Client: What is the starting design, and how does it sit?

Consultant: It is an antibody Fv against a leucine-rich repeat domain protein from Rhabditida. Every structure and outcome here is a computer prediction, not a measurement.

Target: MYSLEYLDLRNNAIETVESVYPLGSLPCLEALYLKGNPVRKVVEYRTRLLEAFGERNWEVRLDGKAPDDRERDTVRLRLALRRAREEKEEKERKRREKIEEKIRRCY

Starting design: VH: EVQLVESGGGLVQPGGSLRLSCAASGFTFRFHQFHWVRQAPGKGLEWVAYIDVIEGTTYYADSVKGRFTISADTSKNTAYLQMNSLRAEDTAVYYCARIAHGLRYGYNSFGYWGQGTLVTVSS VL: DIQMTQSPSSLSASVGDRVTITCRASQSISNFLAWYQQKPGKAPKLLIYSASNLLSGVPSRFSGSRSGTDFTLTISSLQPEDFATYYCQQATSSPITTFGQGTKVEIK

Here is the predicted structure of the unmutated complex.
Amino acid sequence: MYSLEYLDLRNNAIETVESVYPLGSLPCLEALYLKGNPVRKVVEYRTRLLEAFGERNWEVRLDGKAPDDRERDTVRLRLALRRAREEKEEKERKRREKIEEKIRRCY
Amino acid sequence: EVQLVESGGGLVQPGGSLRLSCAASGFTFRFHQFHWVRQAPGKGLEWVAYIDVIEGTTYYADSVKGRFTISADTSKNTAYLQMNSLRAEDTAVYYCARIAHGLRYGYNSFGYWGQGTLVTVSS
Amino acid sequence: DIQMTQSPSSLSASVGDRVTITCRASQSISNFLAWYQQKPGKAPKLLIYSASNLLSGVPSRFSGSRSGTDFTLTISSLQPEDFATYYCQQATSSPITTFGQGTKVEIK
């Protein structure tokens, strides 16, 4: 599984990016074929799926086509926005923890 | 081990035809893209054609468009270059090439080459 | 079409010399440029991918750099086995690719 480089899923009934999103964690995957699946009709299908590959997004061909510059820029922007949101949520969680600890000390 | 072996070169008159073969081994053929690159005697490298085996997508250099056809036969692990209406300027060593380890080594960096096959078009 | 202008067409050098070969792209190709070495009667050999990354097994005396659309291959100390012809190649995401015209590196 970890050494898988090529995955041909053509002509199946895959409908959502979420159902194939875990493929992004495969470290050696270089090519993924999804032609003939409903998921290809999802808005921004290619960039949403490339986002699953994180830092490797430019290293994967989807249906034989490598990411172009615009697709790479789109994925880069989305990854940055996701990281910023996650950092904000972590800071809010830590702030709540500090407030709860201070309250606990008064009792 | 990845290997590409070209064959089918030879001497042909202008207006003639030849079919070159690129026999591939050491990797799963259908998941790859193949290029033909030629080199006229004493000259530089010129990209000629491209095929994506699964998608069947092809591209050609303007100098050969309409005369050359690239194809692939997965059952034989072989890519082909059908060359029609040959001209003297098509005289070259023809190389088959494949990219290095996927896109992590750039998009079209050719890490694997055959040894070439000579095509001579003599008037 | 992206044109690659390579210079010089040829050069003569001695063992131990520092050699510099340049390539200019007619438009931006980011860092997607490859360098090849070719010896007579042999297929080209990939040396450098993505402008500056040495392929495994390529001697460290080879290096590549980028400044905008200008790319440079440098051999820091020329060795006898380095006398060959060198080519750059624009290797972007497009299947259509182009090579520079080549630089022949000769003894003296």

Numbering is sequential along each chain. In heavy CDR-H1, Phe31 lies against target Tyr6, Asp8 and Tyr33, all on strands, while Arg30 pairs with target Asp8. In heavy CDR-H2, Ile54 touches target Arg10 and Tyr33, and Glu55 pairs with target Lys35. Heavy CDR-H3 reaches target Glu59, Ala66 and Arg72.

Client: What does heavy D52H/I54F do?

Consultant: The modelled interaction gets much weaker. In CDR-H2, Asp52 only grazes target Gly64, while Ile54 rests against target Arg10 and Tyr33. Rings may crowd this spot, but no reliable pose emerges to show it.

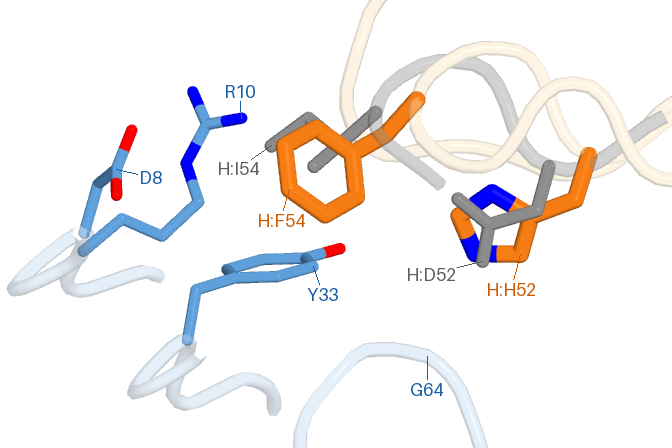
Heavy D52H/I54F near target Arg10, Tyr33 and Gly64, with old side chains gray, new ones orange and target residues blue. The close-ups each come from a single predicted structure, whose polar contacts are dashed; the discussion ignores those that don't recur across predictions.

Client: And heavy H101N/Y107E, in CDR-H3?

Consultant: That is predicted to be strongly deleterious. Heavy His101 hardly reaches target Glu30, but Tyr107 covers target Ala66 and hydrogen-bonds to Arg72. Losing the ring may matter, though the variant's placement is uncertain.

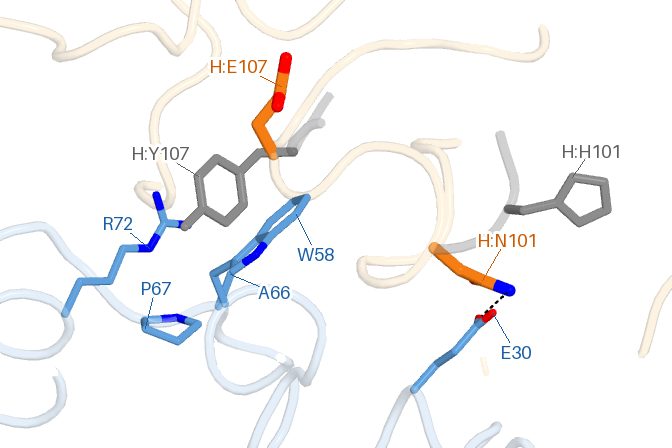
Heavy H101N/Y107E near target Glu30, Ala66 and Arg72.

Client: What about heavy L103F/Y107L?

Consultant: It is predicted to bind worse. Heavy Leu103 lies along target Glu59, Val60, Arg61 and Ala66, and leucine at 107 cannot supply tyrosine's hydrogen bond. With no dependable pose, the cause stays open.

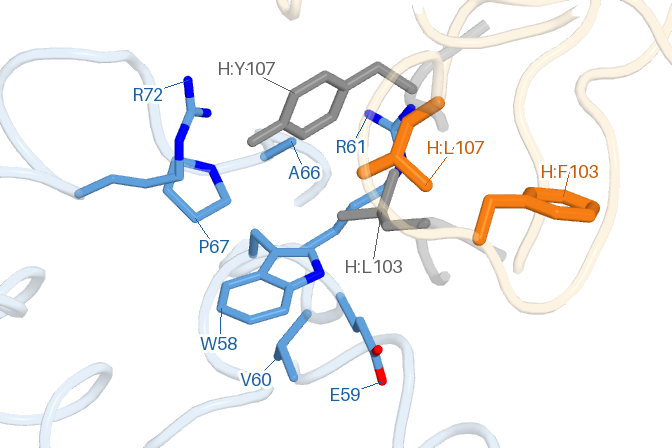
Heavy L103F/Y107L near target Glu59, Arg61, Ala66 and Arg72.

Client: How does heavy D52E/G106A fare?

Consultant: It is computed to be favorable and becomes the current lead. Heavy Glu52, one carbon longer than aspartate, hydrogen-bonds to target Tyr33 and nestles against it and Gly64. Heavy Ala106, like the glycine, makes no lasting contact. Elsewhere, heavy Glu55 settles against target Tyr33 and Lys35, and heavy Tyr105 meets target Trp58, while heavy Leu103 leaves target residues 59 to 61. Added reach plausibly helps, but neither swap is isolated.

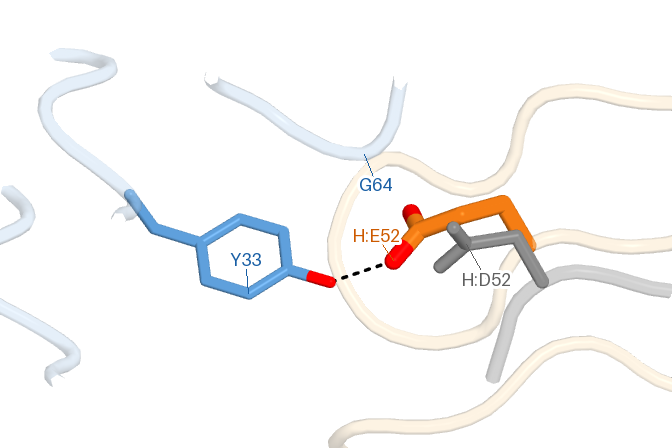
Heavy D52E beside target Tyr33 and Gly64.

Client: And heavy E52D/I54L on that lead?

Consultant: Predicted binding is far worse. The swaps shorten the acid that bonds to target Tyr33 and reshape its hydrophobic neighbor. No trustworthy pose results, so this trial alone cannot separate them.

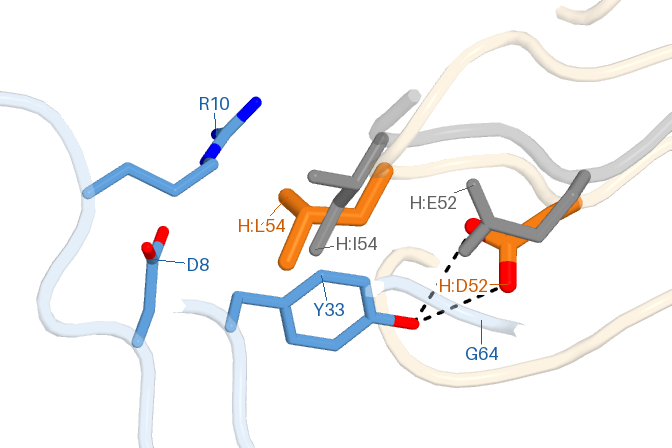
Heavy E52D/I54L near target Arg10, Tyr33 and Gly64.

Client: What comes of heavy I54V/Y107I?

Consultant: The modelled interaction weakens. Heavy Val54 keeps isoleucine's contacts. Heavy Ile107 touches target Trp58 but gives up Ala66 and the bond to Arg72, which makes it the likelier cause.

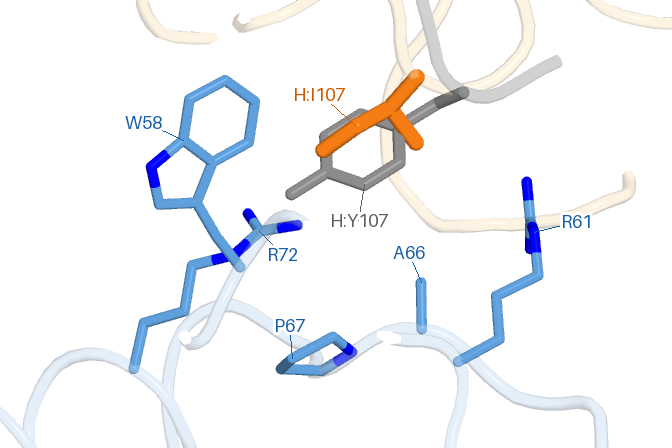
Heavy Y107I near target Trp58, Ala66 and Arg72.

Client: And heavy I54L/Y105F?

Consultant: The pair is predicted to be neutral, so the lead stands. Heavy Leu54 adds contact with target Asp8 and a backbone hydrogen bond to Arg10, while heavy Arg30 loses its salt bridge to target Asp8, perhaps an even trade. Heavy Phe105 still meets target Trp58. Since leucine is tolerated here, E52D looks responsible for the E52D/I54L loss.

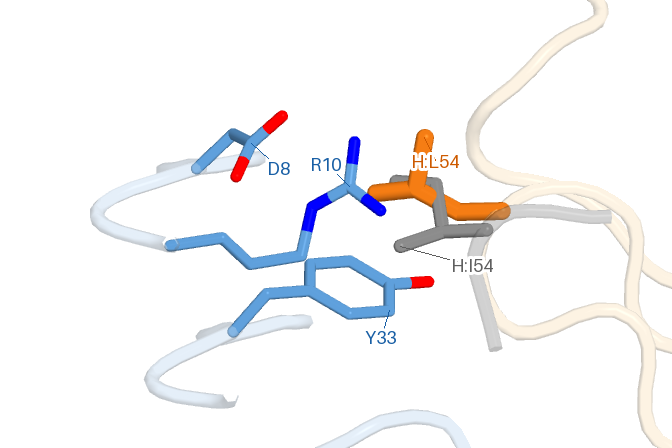
Heavy I54L beside target Asp8, Arg10 and Tyr33.

Client: What does heavy F31H/R104L give?

Consultant: It is computed to be highly unfavorable. Heavy Arg104 has no stable contact in this lead, whereas Phe31 lies across target Tyr6, Asp8 and Tyr33. Smaller, more polar histidine may suit that aromatic patch poorly, though there is no credible pose to check.

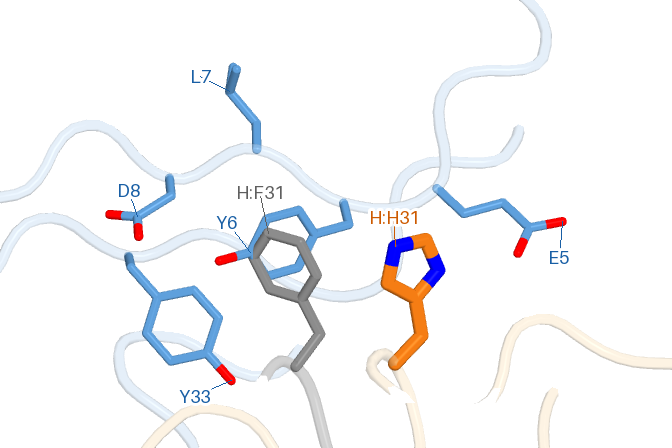
Heavy F31H near target Tyr6, Asp8 and Tyr33.

Client: How about heavy H101R/G102R?

Consultant: The modelled interaction gets stronger, making this the current lead. Heavy position 101 trades histidine's hydrogen bond to target Tyr6 for a salt bridge to Glu30, despite nearby target Arg61. Where glycine held nothing, heavy Arg102 pairs with target Glu5 and Glu30 and bonds to the Cys28 backbone. Long, positive side chains appear to suit these acidic loops.

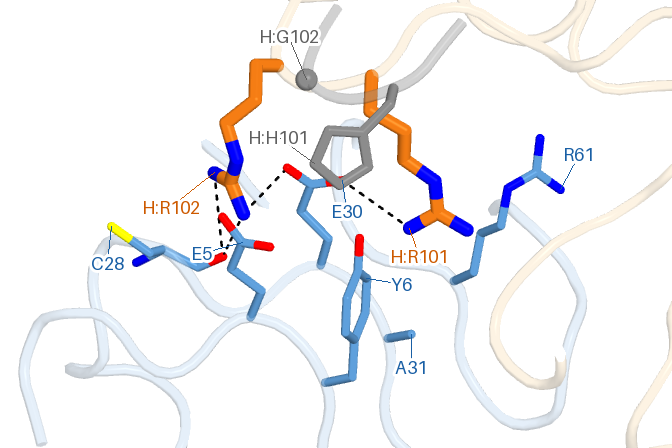
Heavy H101R/G102R near target Glu5, Tyr6, Cys28 and Glu30.

Client: And heavy R101L/R104N?

Consultant: That is predicted to be deleterious. Heavy Leu101 still touches target Glu30, and Asn104 touches target Glu59, but the salt bridges both arginines make to those acids in this lead are gone. Contact alone seems a poor substitute for charge. Light Phe32 also leaves target Arg72.

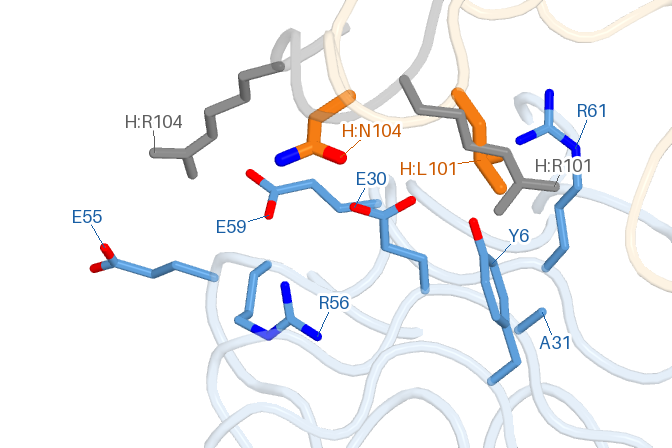
Heavy R101L/R104N near target Glu30, Glu59 and Arg61.

Client: What happens with heavy E55Y/R102E?

Consultant: It is expected to bind far worse. Tyrosine removes an acid beside target Lys35, and glutamate at heavy 102 would face target Glu5 and Glu30. Repulsion is plausible, but the pose is too uncertain to confirm it.

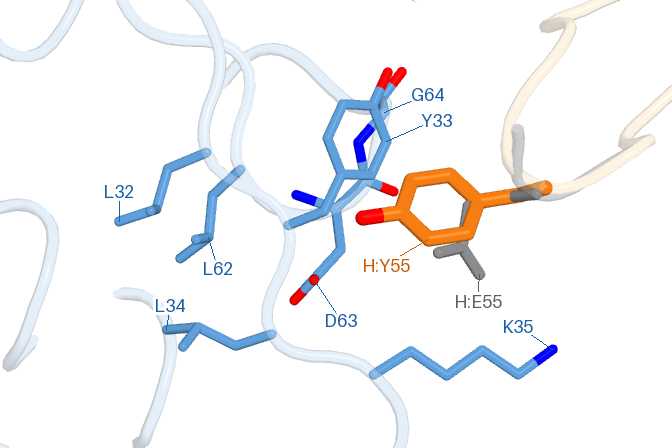
Heavy E55Y, laid onto the earlier design's pose, near target Tyr33, Lys35 and Asp63.

Client: And heavy E52L/Y105Q?

Consultant: The modelled interaction weakens sharply, leaving no reliable pose. Leucine cannot make heavy Glu52's hydrogen bond to target Tyr33, and glutamine removes the ring against target Trp58. Either could matter.

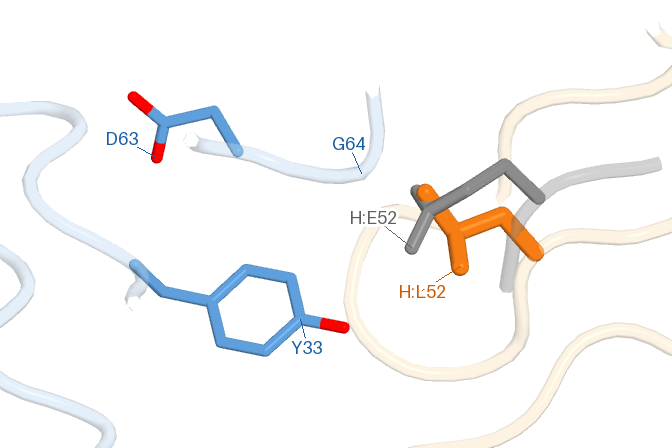
Heavy E52L near target Tyr33 and Gly64.

Client: What of heavy I54W/Y107S?

Consultant: This is computed to be very unfavorable. Tryptophan may be too bulky beside target Arg10 and Tyr33. Serine is probably too short to replace heavy Tyr107, which here touches target Trp58 and Ala66 and bonds to the Trp58 backbone. Lacking a firm pose, both ideas are inferences.

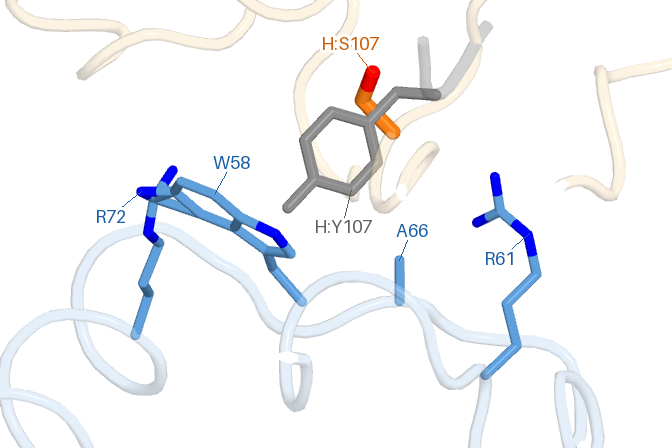
Heavy Y107S near target Trp58, Ala66 and Arg72.

Client: And heavy I54L/I99P?

Consultant: It is predicted to be beneficial and takes over as the current lead. Heavy Leu54 again gains target Asp8 and the backbone bond to Arg10, and heavy Arg30 again loses its salt bridge. Heavy Thr28 now meets target Tyr6. Heavy Pro99, like isoleucine, only brushes target Arg61. Proline might stiffen CDR-H3, but since I54L earlier appeared in a neutral pair, the contacts don't fully explain the gain.

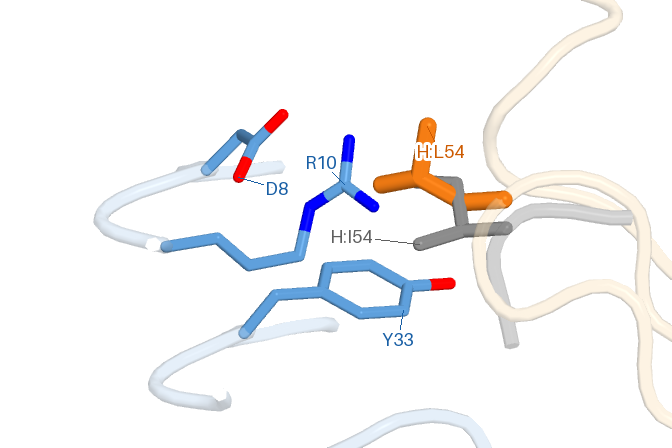
Heavy I54L beside target Asp8, Arg10 and Tyr33.

Client: How does heavy R101K/Y107M do?

Consultant: Binding is predicted to be much worse. Heavy Lys101 keeps the charge but pairs with target Glu5 instead of Glu30. Heavy Met107 scarcely reaches target Trp58, losing tyrosine's hydrogen bonds to that backbone and to Arg72. Heavy Thr28 and Leu54 shed contacts too, suggesting a wider shift.

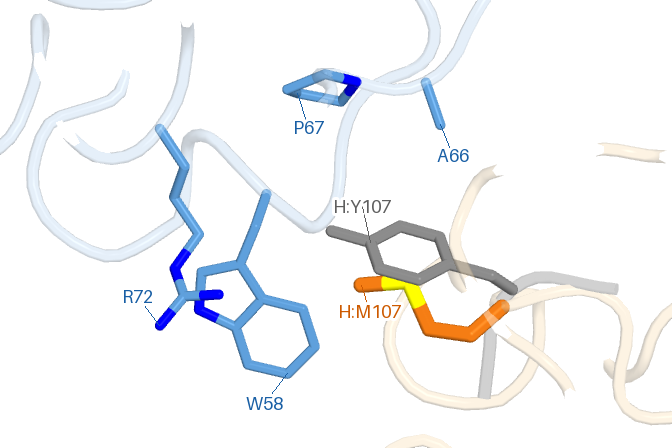
Heavy Y107M near target Trp58, Ala66 and Arg72.

Client: And heavy E52D/L54I?

Consultant: The modelled interaction gets far weaker. Heavy Asp52 still bonds to target Tyr33 but no longer fits snugly against it or Gly64, so glutamate's value may lie in that fit. Heavy Ile54 loses target Asp8 and the backbone bond to Arg10. Heavy Arg30 regains its salt bridge, apparently without compensating.

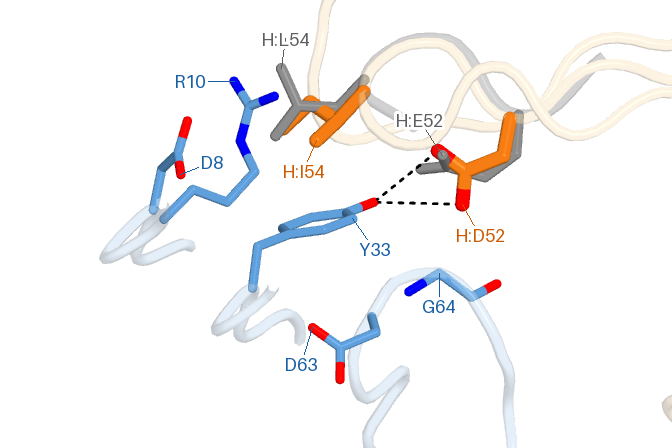
Heavy E52D/L54I near target Asp8, Arg10, Tyr33 and Gly64.

Client: Which design is best overall?

Consultant: The one carrying heavy D52E/I54L/I99P/H101R/G102R/G106A. It is predicted to bind far better than the start, with a confidently modelled interface.

Final design: VH: EVQLVESGGGLVQPGGSLRLSCAASGFTFRFHQFHWVRQAPGKGLEWVAYIEVLEGTTYYADSVKGRFTISADTSKNTAYLQMNSLRAEDTAVYYCARPARRLRYAYNSFGYWGQGTLVTVSS VL: DIQMTQSPSSLSASVGDRVTITCRASQSISNFLAWYQQKPGKAPKLLIYSASNLLSGVPSRFSGSRSGTDFTLTISSLQPEDFATYYCQQATSSPITTFGQGTKVEIK

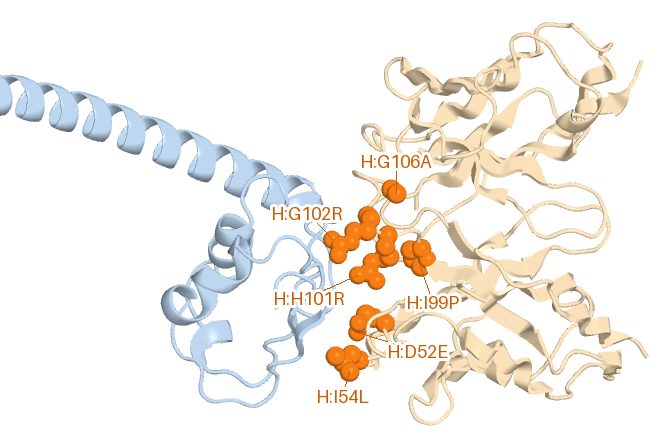
The final complex, target pale blue and binder pale orange, with side chains that differ from the start as orange spheres.

Client: So what does this target want from a binder?

Consultant: On the strands around target Tyr6, Asp8 and Tyr33, the predictions favor phenylalanine at heavy 31, glutamate at 52 and a mid-sized aliphatic residue such as leucine at 54. They favor keeping heavy Glu55 by target Lys35, and arginines at heavy 101 and 102 facing target Glu30 and Glu5. Near the helical target residues Trp58 and Arg72, they favor a ring at heavy 105 and tyrosine at 107, where every replacement comes in a pair predicted to bind worse.

They argue against aromatic bulk at heavy 54, a shorter or nonpolar residue at 52, and removing or reversing the positive charge in CDR-H3. Because the swaps all come in pairs, each single-position preference remains an inference.